How can an antibody grip a surface that mixes charged, polar and aromatic side chains? On this head-tail adaptor protein, lysines and arginines lie among aspartates and exposed rings, and any charge that gives up its surrounding water needs a partner in return. All structures and outcomes here are computed, and none comes from an assay.

The target sequence is MNPGKLDKRLTFQIKDDDARGPDGDPIEGYKDSFTVWGSFTFLKGRKYFEAAAANSEIQGETEIRYRADVNADMKIKYKNVIYDIISAVPTEKHTLSIMWKRGGMNG

The starting antibody Fv is VH: EVQLQQSGPELVKPGASVKISCKASGYTFTKGVMNWVKQSHGKSLEWIGDIDPELLLISYNQKFKARATLTVDKSSSTAYMELRSLTSEDSAVYYCVKELFDYDKDELFLVWGTGTTVTVSS VL: DIVMTQSPASLAVSLGQRATISCRASKSLTDYGLNNLHWYQQKPGQPPKLLIYLVSKLHSGVPVRFSGSGSGTDFTLNIHPVEEEDVATYYCQHMTSSTVTFGSGTKLEIK

Here is the predicted structure of the unmutated complex.
Amino acid sequence: MNPGKLDKRLTFQIKDDDARGPDGDPIEGYKDSFTVWGSFTFLKGRKYFEAAAANSEIQGETEIRYRADVNADMKIKYKNVIYDIISAVPTEKHTLSIMWKRGGMNG
Amino acid sequence: EVQLQQSGPELVKPGASVKISCKASGYTFTKGVMNWVKQSHGKSLEWIGDIDPELLLISYNQKFKARATLTVDKSSSTAYMELRSLTSEDSAVYYCVKELFDYDKDELFLVWGTGTTVTVSS
Amino acid sequence: DIVMTQSPASLAVSLGQRATISCRASKSLTDYGLNNLHWYQQKPGQPPKLLIYLVSKLHSGVPVRFSGSGSGTDFTLNIHPVEEEDVATYYCQHMTSSTVTFGSGTKLEIK
């Protein structure tokens, strides 16, 4: 076996409409939705420079097999760290190219 | 073919620490994830945590998080698991497990190390 | 966290018959995509050996008499026909991006 690029287990989170704060009030929260295999790469070198020069918040990129239900309202969890999705764009290879940044703490 | 050779048996005293090595022979050390698993005498398997050798990101089982440290040395293709504040309940066989996935074929490989027996003398 | 419950804890089966081992998850494992549920065989004195991955896919070199099935919370390993070399303990395993959980194990013996 020769492992490919998409070798990481990534969990996608969606907004949890039932999330509540300590006082029982509704709050913005997220819950795990699905786990798929993909790539997970921090921007470096030329790509990092290009993102910074464009005032982009993008810090990394992910590729997964194409699916239509991924959008910027979702988050990616990897090794207990949460990342905010900035964009999700289909590629010519029938995959989904996702740009993200390190998110804040998510309750 | 990936093979995982672990360090030899350890006999240690309560309160001490142990650091187990897992040397991968193969091409793809930085791909996939290295897992660590404990198997107590006659008991089921417990996952300790895993480390992504490429990104140096780590997940721990909360049971072990305060006492375990996972590291890698890419230059020697070796993963390490250190467990501190040992008690007799830590006497077990410890395995490293290399996780490799081929996305195009949906093919998963889980390669187990040779095992390291740790005995904590009471 | 997800708890994986195996049953039975031990099982005795006559040669040539069917062994059925169950693994139940405390929450549905149906991710839209791949279910990361795997089965292992462990013989005494050896590390576990992967049998089935992704619920039903046979690992290379594993005899076709092993099969896996299931969805949601209920997963099954079948061995048919059972042979003497199948005496072992069997474990299920589930993986997420940040958590790995094993079942408690099922010991298979020959009657």

Numbering runs sequentially along each chain. Binder residues are marked HC (heavy chain) or LC (light chain), and unmarked residues belong to the target. Each variant is built on, and compared with, the current lead, which at first is the starting design.

What do HC D50F, HC D104K and LC T96S do together? The variant is predicted to bind far more weakly, and its placement is uncertain. HC Asp50, in CDR-H2, forms salt bridges with Arg9 and Lys79 that phenylalanine cannot make, a likely cost. HC Asp104 has no lasting contact, and LC Thr96 bonds to Arg9 through backbone, which serine retains.

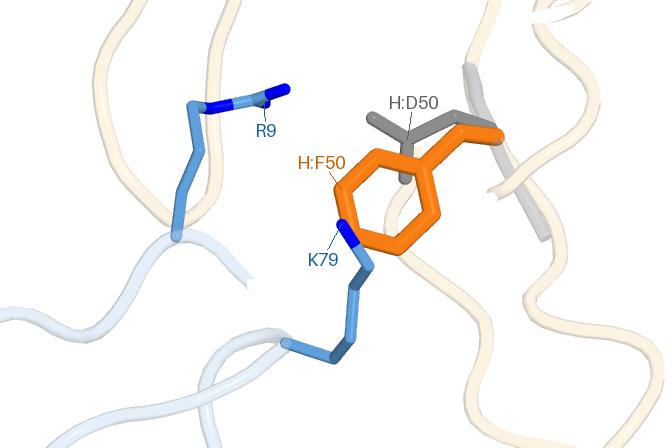
HC D50F, overlaid on the earlier pose near Arg9 and Lys79, shows the old side chain in gray, the new in orange and target residues in blue. These views use one predicted model apiece and draw its polar contacts as dashes; the text follows the consensus of the predictions, so the two can differ.

How do HC T28W, HC L108M and LC N36L fare? Predicted affinity falls sharply, with no reliable binding mode. HC Leu108 rests against Trp37, LC Asn36 grazes Arg9, Thr35 and Trp37, and HC Thr28 brushes Pro3. Repacking around Trp37 or added bulk near Pro3 might be responsible.

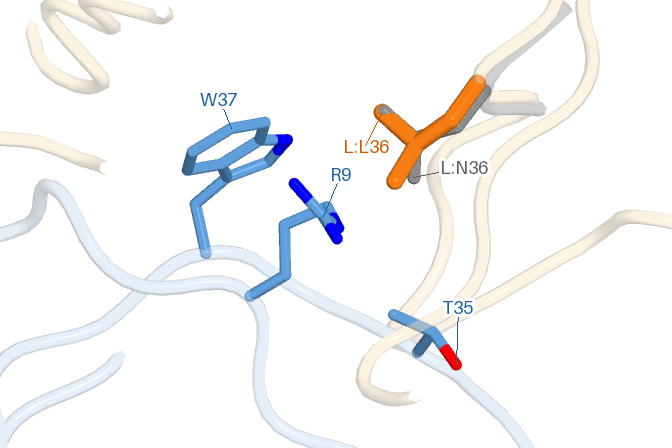
LC N36L is overlaid near Arg9, Thr35 and Trp37.

What about HC L57E with HC D102E? The pair is predicted to destabilize the complex severely, leaving its geometry unresolved. HC Leu57 lies against Tyr78 and Lys79, and HC Asp102 against Met1. Although Lys79 is positive, a carboxylate may be a poor substitute for leucine's nonpolar cover beside the tyrosine ring.

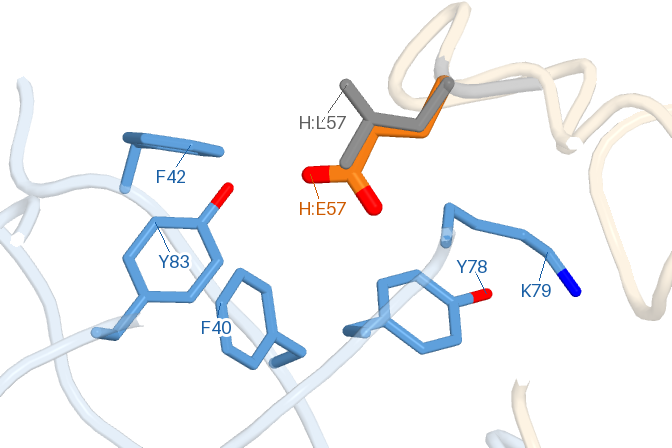
HC L57E is overlaid near Tyr78 and Lys79.

Where do HC E54Q, HC F101E and LC L34N lead? They give a much poorer predicted binder that cannot be placed with confidence. Glutamine removes the charge that pairs HC Glu54 with Lys8. HC Phe101 and LC Leu34 both contact Trp37, and polar replacements probably suit its indole ring less well.

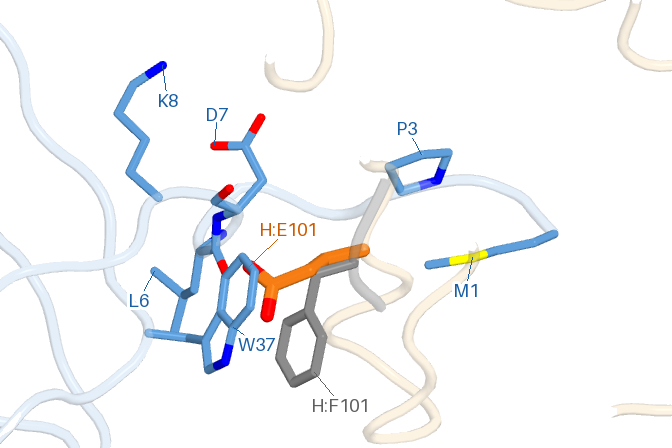
HC F101E is overlaid near Asp7 and Trp37.

What follows from HC V33W and LC T96Q? These edits are predicted to diminish binding greatly, and no dependable pose emerges. HC Val33, in CDR-H1, sits against Lys79, where tryptophan may be too large. Glutamine could in principle preserve the backbone hydrogen bond from LC position 96 to Arg9.

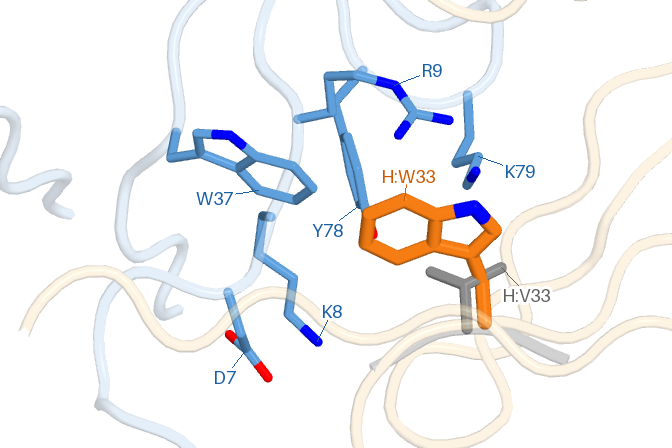
HC V33W is shown near Arg9, Tyr78 and Lys79.

How does the complex respond to HC D106L and LC T96D? Predicted affinity rises, and this variant becomes the current lead. HC Leu106 gives up the salt bridge to Arg65, while LC Asp96 keeps the backbone bond to Arg9. LC Ser98 gains a hydrogen bond to the Asn80 backbone, but HC Gly32 and HC Tyr103 lose backbone bonds to Asp7 and Arg65, respectively. Extra negative charge near Arg9 may help, though the contacts do not clearly explain the gain.

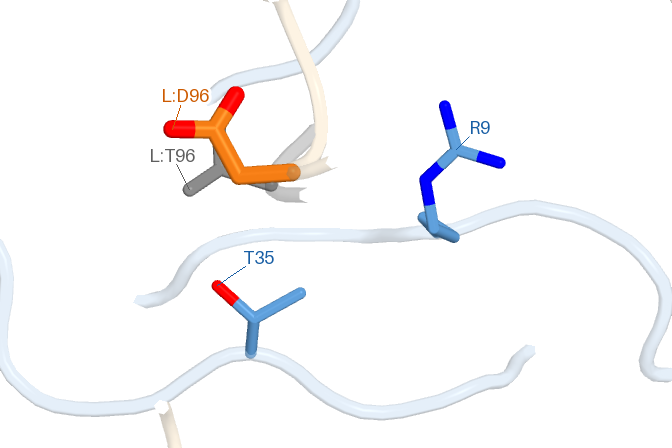
LC T96D is shown beside Arg9 and Thr35.

What is the effect of HC K31R with HC D50E? The variant is predicted to bind more tightly and takes over as the current lead. In the preceding lead, HC Asp50 pairs with Lys79 but no longer with Arg9; glutamate, longer by a methylene, reaches both. HC Arg31 keeps the salt bridge to Asp7 and adds contact with Lys5, despite their like charges. Either edit could contribute.

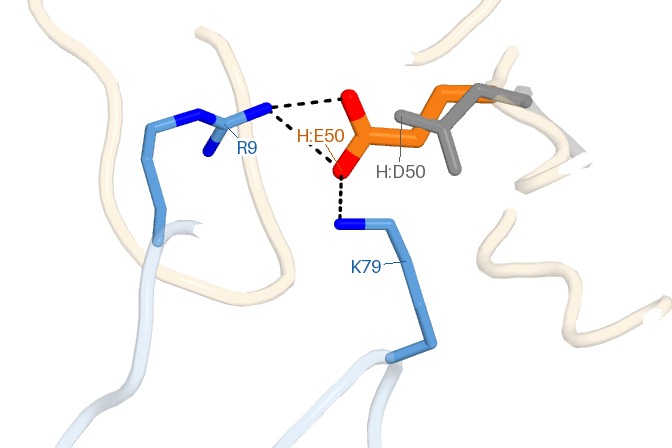
HC D50E is shown with Arg9 and Lys79.

What happens with LC L34M and LC S98Q? Together they make a far poorer predicted binder, with an uncertain orientation. LC Ser98, in CDR-L3, nestles against Lys79 and Asn80 and hydrogen-bonds to their backbone. Glutamine is also polar but may be too long for that spacing. LC Leu34 now only skims Thr35 and Trp37.

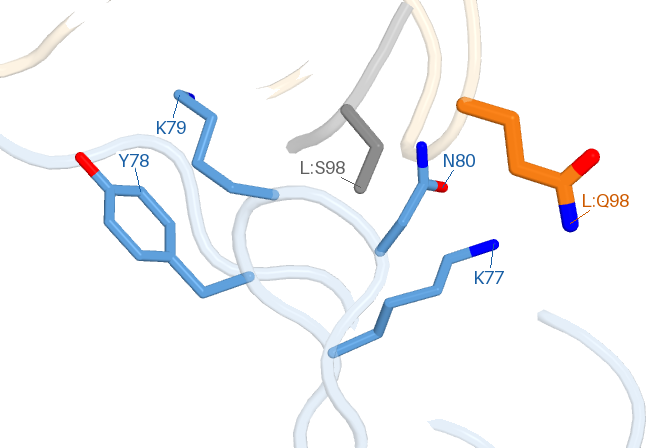
LC S98Q is overlaid near Lys79 and Asn80.

How do HC I58E, LC S97Y and LC S98I compare? They are predicted to destabilize the complex heavily, and no trustworthy arrangement is found. LC Ser97 fits against Leu10, Thr11 and Tyr78, hydrogen-bonding to Thr11 and the backbone of Lys77 and Lys79. Tyrosine there, with isoleucine replacing the neighboring hydroxyl, probably crowds this network. HC Ile58 makes only glancing contact with Lys79.

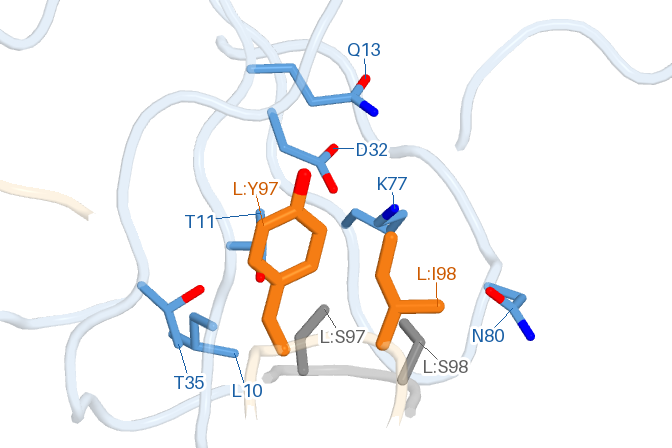
LC S97Y and LC S98I are overlaid near Thr11, Lys77 and Asn80.

What comes of HC F101I plus LC D96F? Predicted affinity falls steeply, and the pose is in doubt. HC Phe101, in CDR-H3, lies against Asp7 and Trp37, and branched isoleucine may not reproduce its flat face. LC Phe96 removes a like-charge pairing with Asp32, but also replaces an acid near Arg9 with a bulky ring.

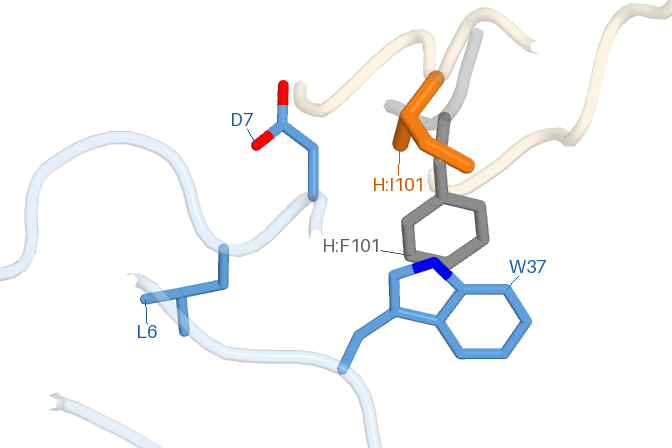
HC F101I is overlaid near Leu6, Asp7 and Trp37.

What do HC V33N, HC L106E and LC T30S bring? The combination is predicted to boost binding and becomes the current lead. HC Asn33 hydrogen-bonds to Lys79, which valine merely touched, and HC Glu106 restores a salt bridge to Arg65. LC position 30 stays without a regular partner. The new polar pairings plausibly outweigh the loss of HC Leu55's contacts with Phe42 and Tyr78 and of a backbone bond from LC Ser97 to Lys79.

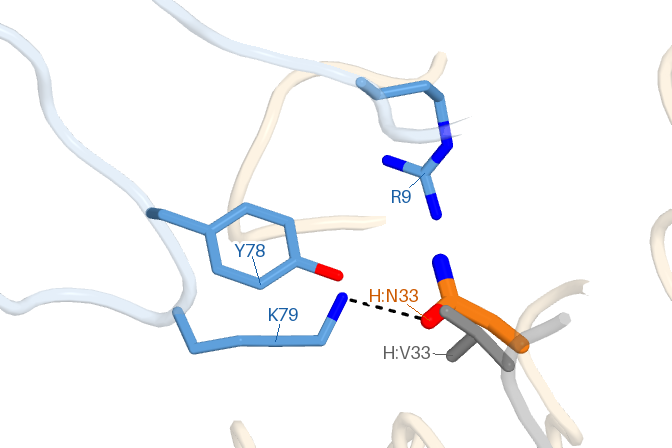
HC V33N is shown with Arg9, Tyr78 and Lys79.

What changes with HC Y27F and HC L57P? The variant is predicted to bind much more weakly, in a shifted pose. HC Pro57 still touches Lys79 but loses Tyr78, as does LC Ser97. HC Phe27 lacks tyrosine's faint contact with Met1, and HC Leu100 and HC Phe109 also leave that residue. Proline's short, rigid ring may disturb CDR-H2.

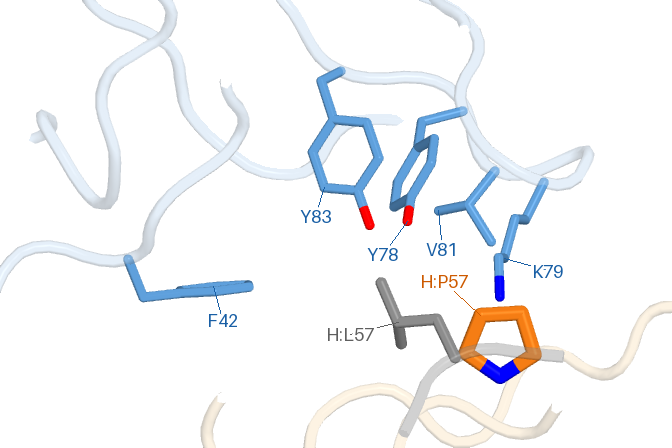
HC L57P is shown near Phe42, Tyr78 and Lys79.

How does HC G26F with LC S98E turn out? It is predicted to diminish binding drastically, with no settled docking geometry. HC Gly26 has no persistent target contact, though replacing glycine can strain a loop. LC Glu98, like glutamine and isoleucine before it, may be too large for serine's place against Lys79 and Asn80.

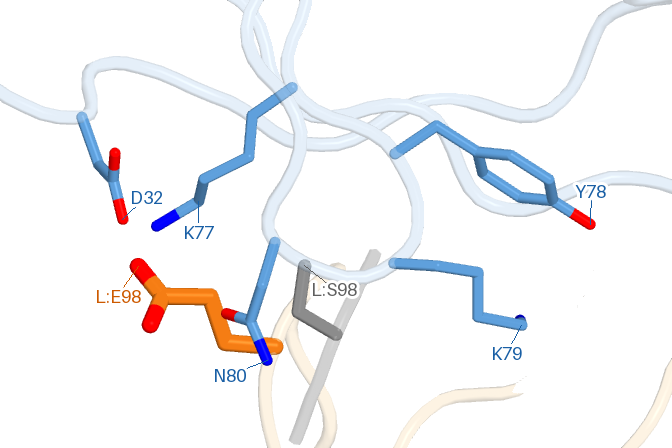
LC S98E is overlaid near Lys77, Lys79 and Asn80.

What results from HC D52F, HC Y103I and LC M95D? Predicted affinity falls a long way, and the binding mode is unclear. Phenylalanine cannot replace HC Asp52's salt bridge to Lys8 or its hydrogen bond to Tyr78. Isoleucine lacks the ring and hydroxyl that HC Tyr103 presents to Leu6 and Arg65. LC Asp95 offers Arg9 a charge but sacrifices methionine's packing surface.

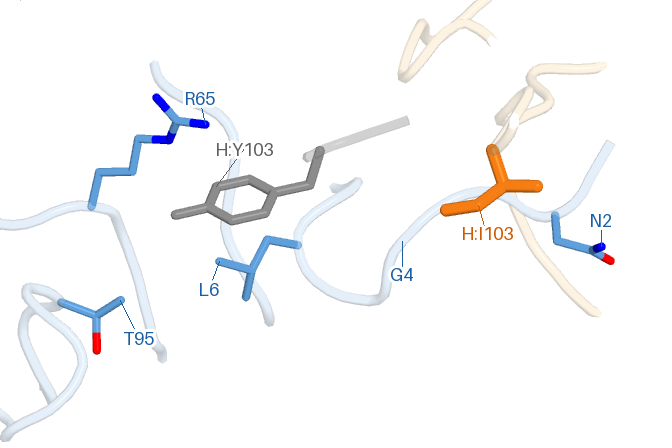
HC Y103I is overlaid near Leu6 and Arg65.

And what of HC F101Y with LC T99P? This is a much poorer predicted binder. HC Tyr101 keeps the contacts with Asp7 and Trp37, and LC Pro99 loses only a marginal one with Arg9. Elsewhere, HC Leu55 leaves Lys8, HC Leu100 and HC Phe109 leave Met1, HC Arg31 approaches the like-charged Lys5, and HC Ser59 gains a hydrogen bond to Asn80. These indirect changes may matter, since the local ones explain little.

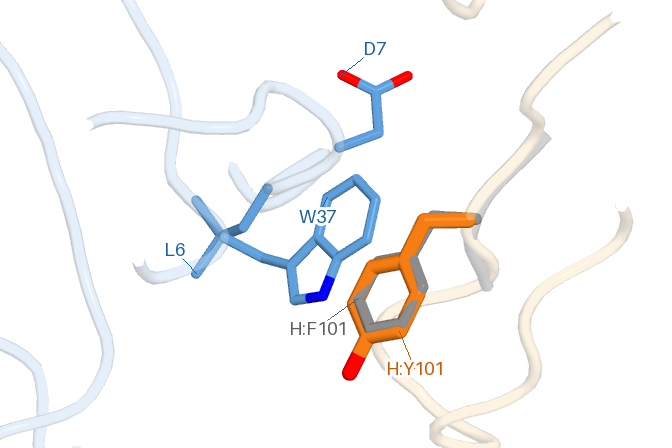
HC F101Y is shown with Leu6, Asp7 and Trp37.

How do HC E99N, HC E106G and LC M95A affect the complex? They are predicted to destabilize it greatly, leaving no convincing pose. The edits remove the acids paired with Arg9 and Arg65, respectively, and shorten the methionine lying along Arg9. An earlier lead managed without the Arg65 bridge, so the losses around Arg9 are the stronger suspects.

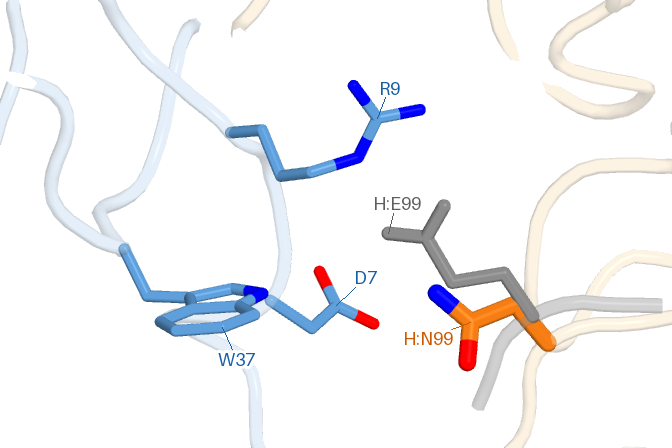
HC E99N is overlaid near Asp7, Arg9 and Trp37.

What happens with HC L57W, HC F109N and LC D31Y? The variant is predicted to bind far more weakly, and its position is undetermined. Tryptophan may overfill HC Leu57's space against Tyr78 and Lys79, while asparagine removes the ring that meets Met1. LC Tyr31 adds bulk where aspartate just brushes Ser33.

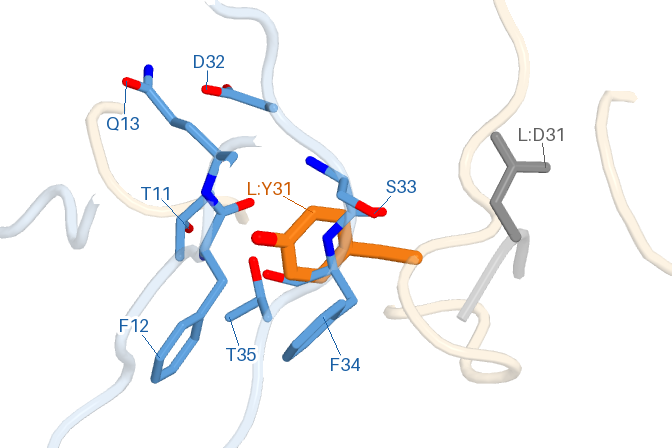
LC D31Y is overlaid near Asp32, Ser33 and Phe34.

The best design overall is therefore the lead produced by HC V33N, HC L106E and LC T30S. Relative to the start, it carries HC K31R, V33N, D50E and D106E, plus LC T30S and T96D. It is predicted to bind far more tightly, with a confidently modelled interface.

Its sequence is VH: EVQLQQSGPELVKPGASVKISCKASGYTFTRGNMNWVKQSHGKSLEWIGEIDPELLLISYNQKFKARATLTVDKSSSTAYMELRSLTSEDSAVYYCVKELFDYDKEELFLVWGTGTTVTVSS VL: DIVMTQSPASLAVSLGQRATISCRASKSLSDYGLNNLHWYQQKPGQPPKLLIYLVSKLHSGVPVRFSGSGSGTDFTLNIHPVEEEDVATYYCQHMDSSTVTFGSGTKLEIK

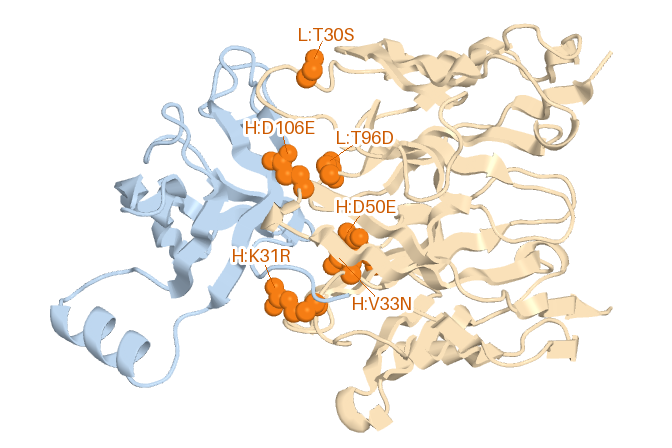
The final complex shows the target in pale blue, the binder in pale orange and side chains changed from the start as orange spheres.

Because edits always come in groups, what this target wants must be inferred. The predictions favor acids facing its positive residues: HC Glu50 between Arg9 and Lys79, HC Asp52 and HC Glu54 at Lys8, HC Glu99 at Arg9, and HC Glu106 at Arg65. HC Arg31 answers Asp7, and HC Asn33 gives Lys79 a compact polar partner.

They also favor keeping nonpolar surfaces covered, with HC Phe101 and HC Leu108 on Trp37, HC Leu57 on Tyr78, HC Tyr103 on Leu6, HC Leu100 and HC Phe109 on Met1, and LC Met95 along Arg9. LC Ser97 and LC Ser98 supply small hydroxyl side chains close to the target's backbone. The edits to avoid, on these predictions, are those that enlarge these serines, strip the acids facing Lys8, Arg9 and Lys79, or change the shape or polarity of HC Leu57 and HC Phe101.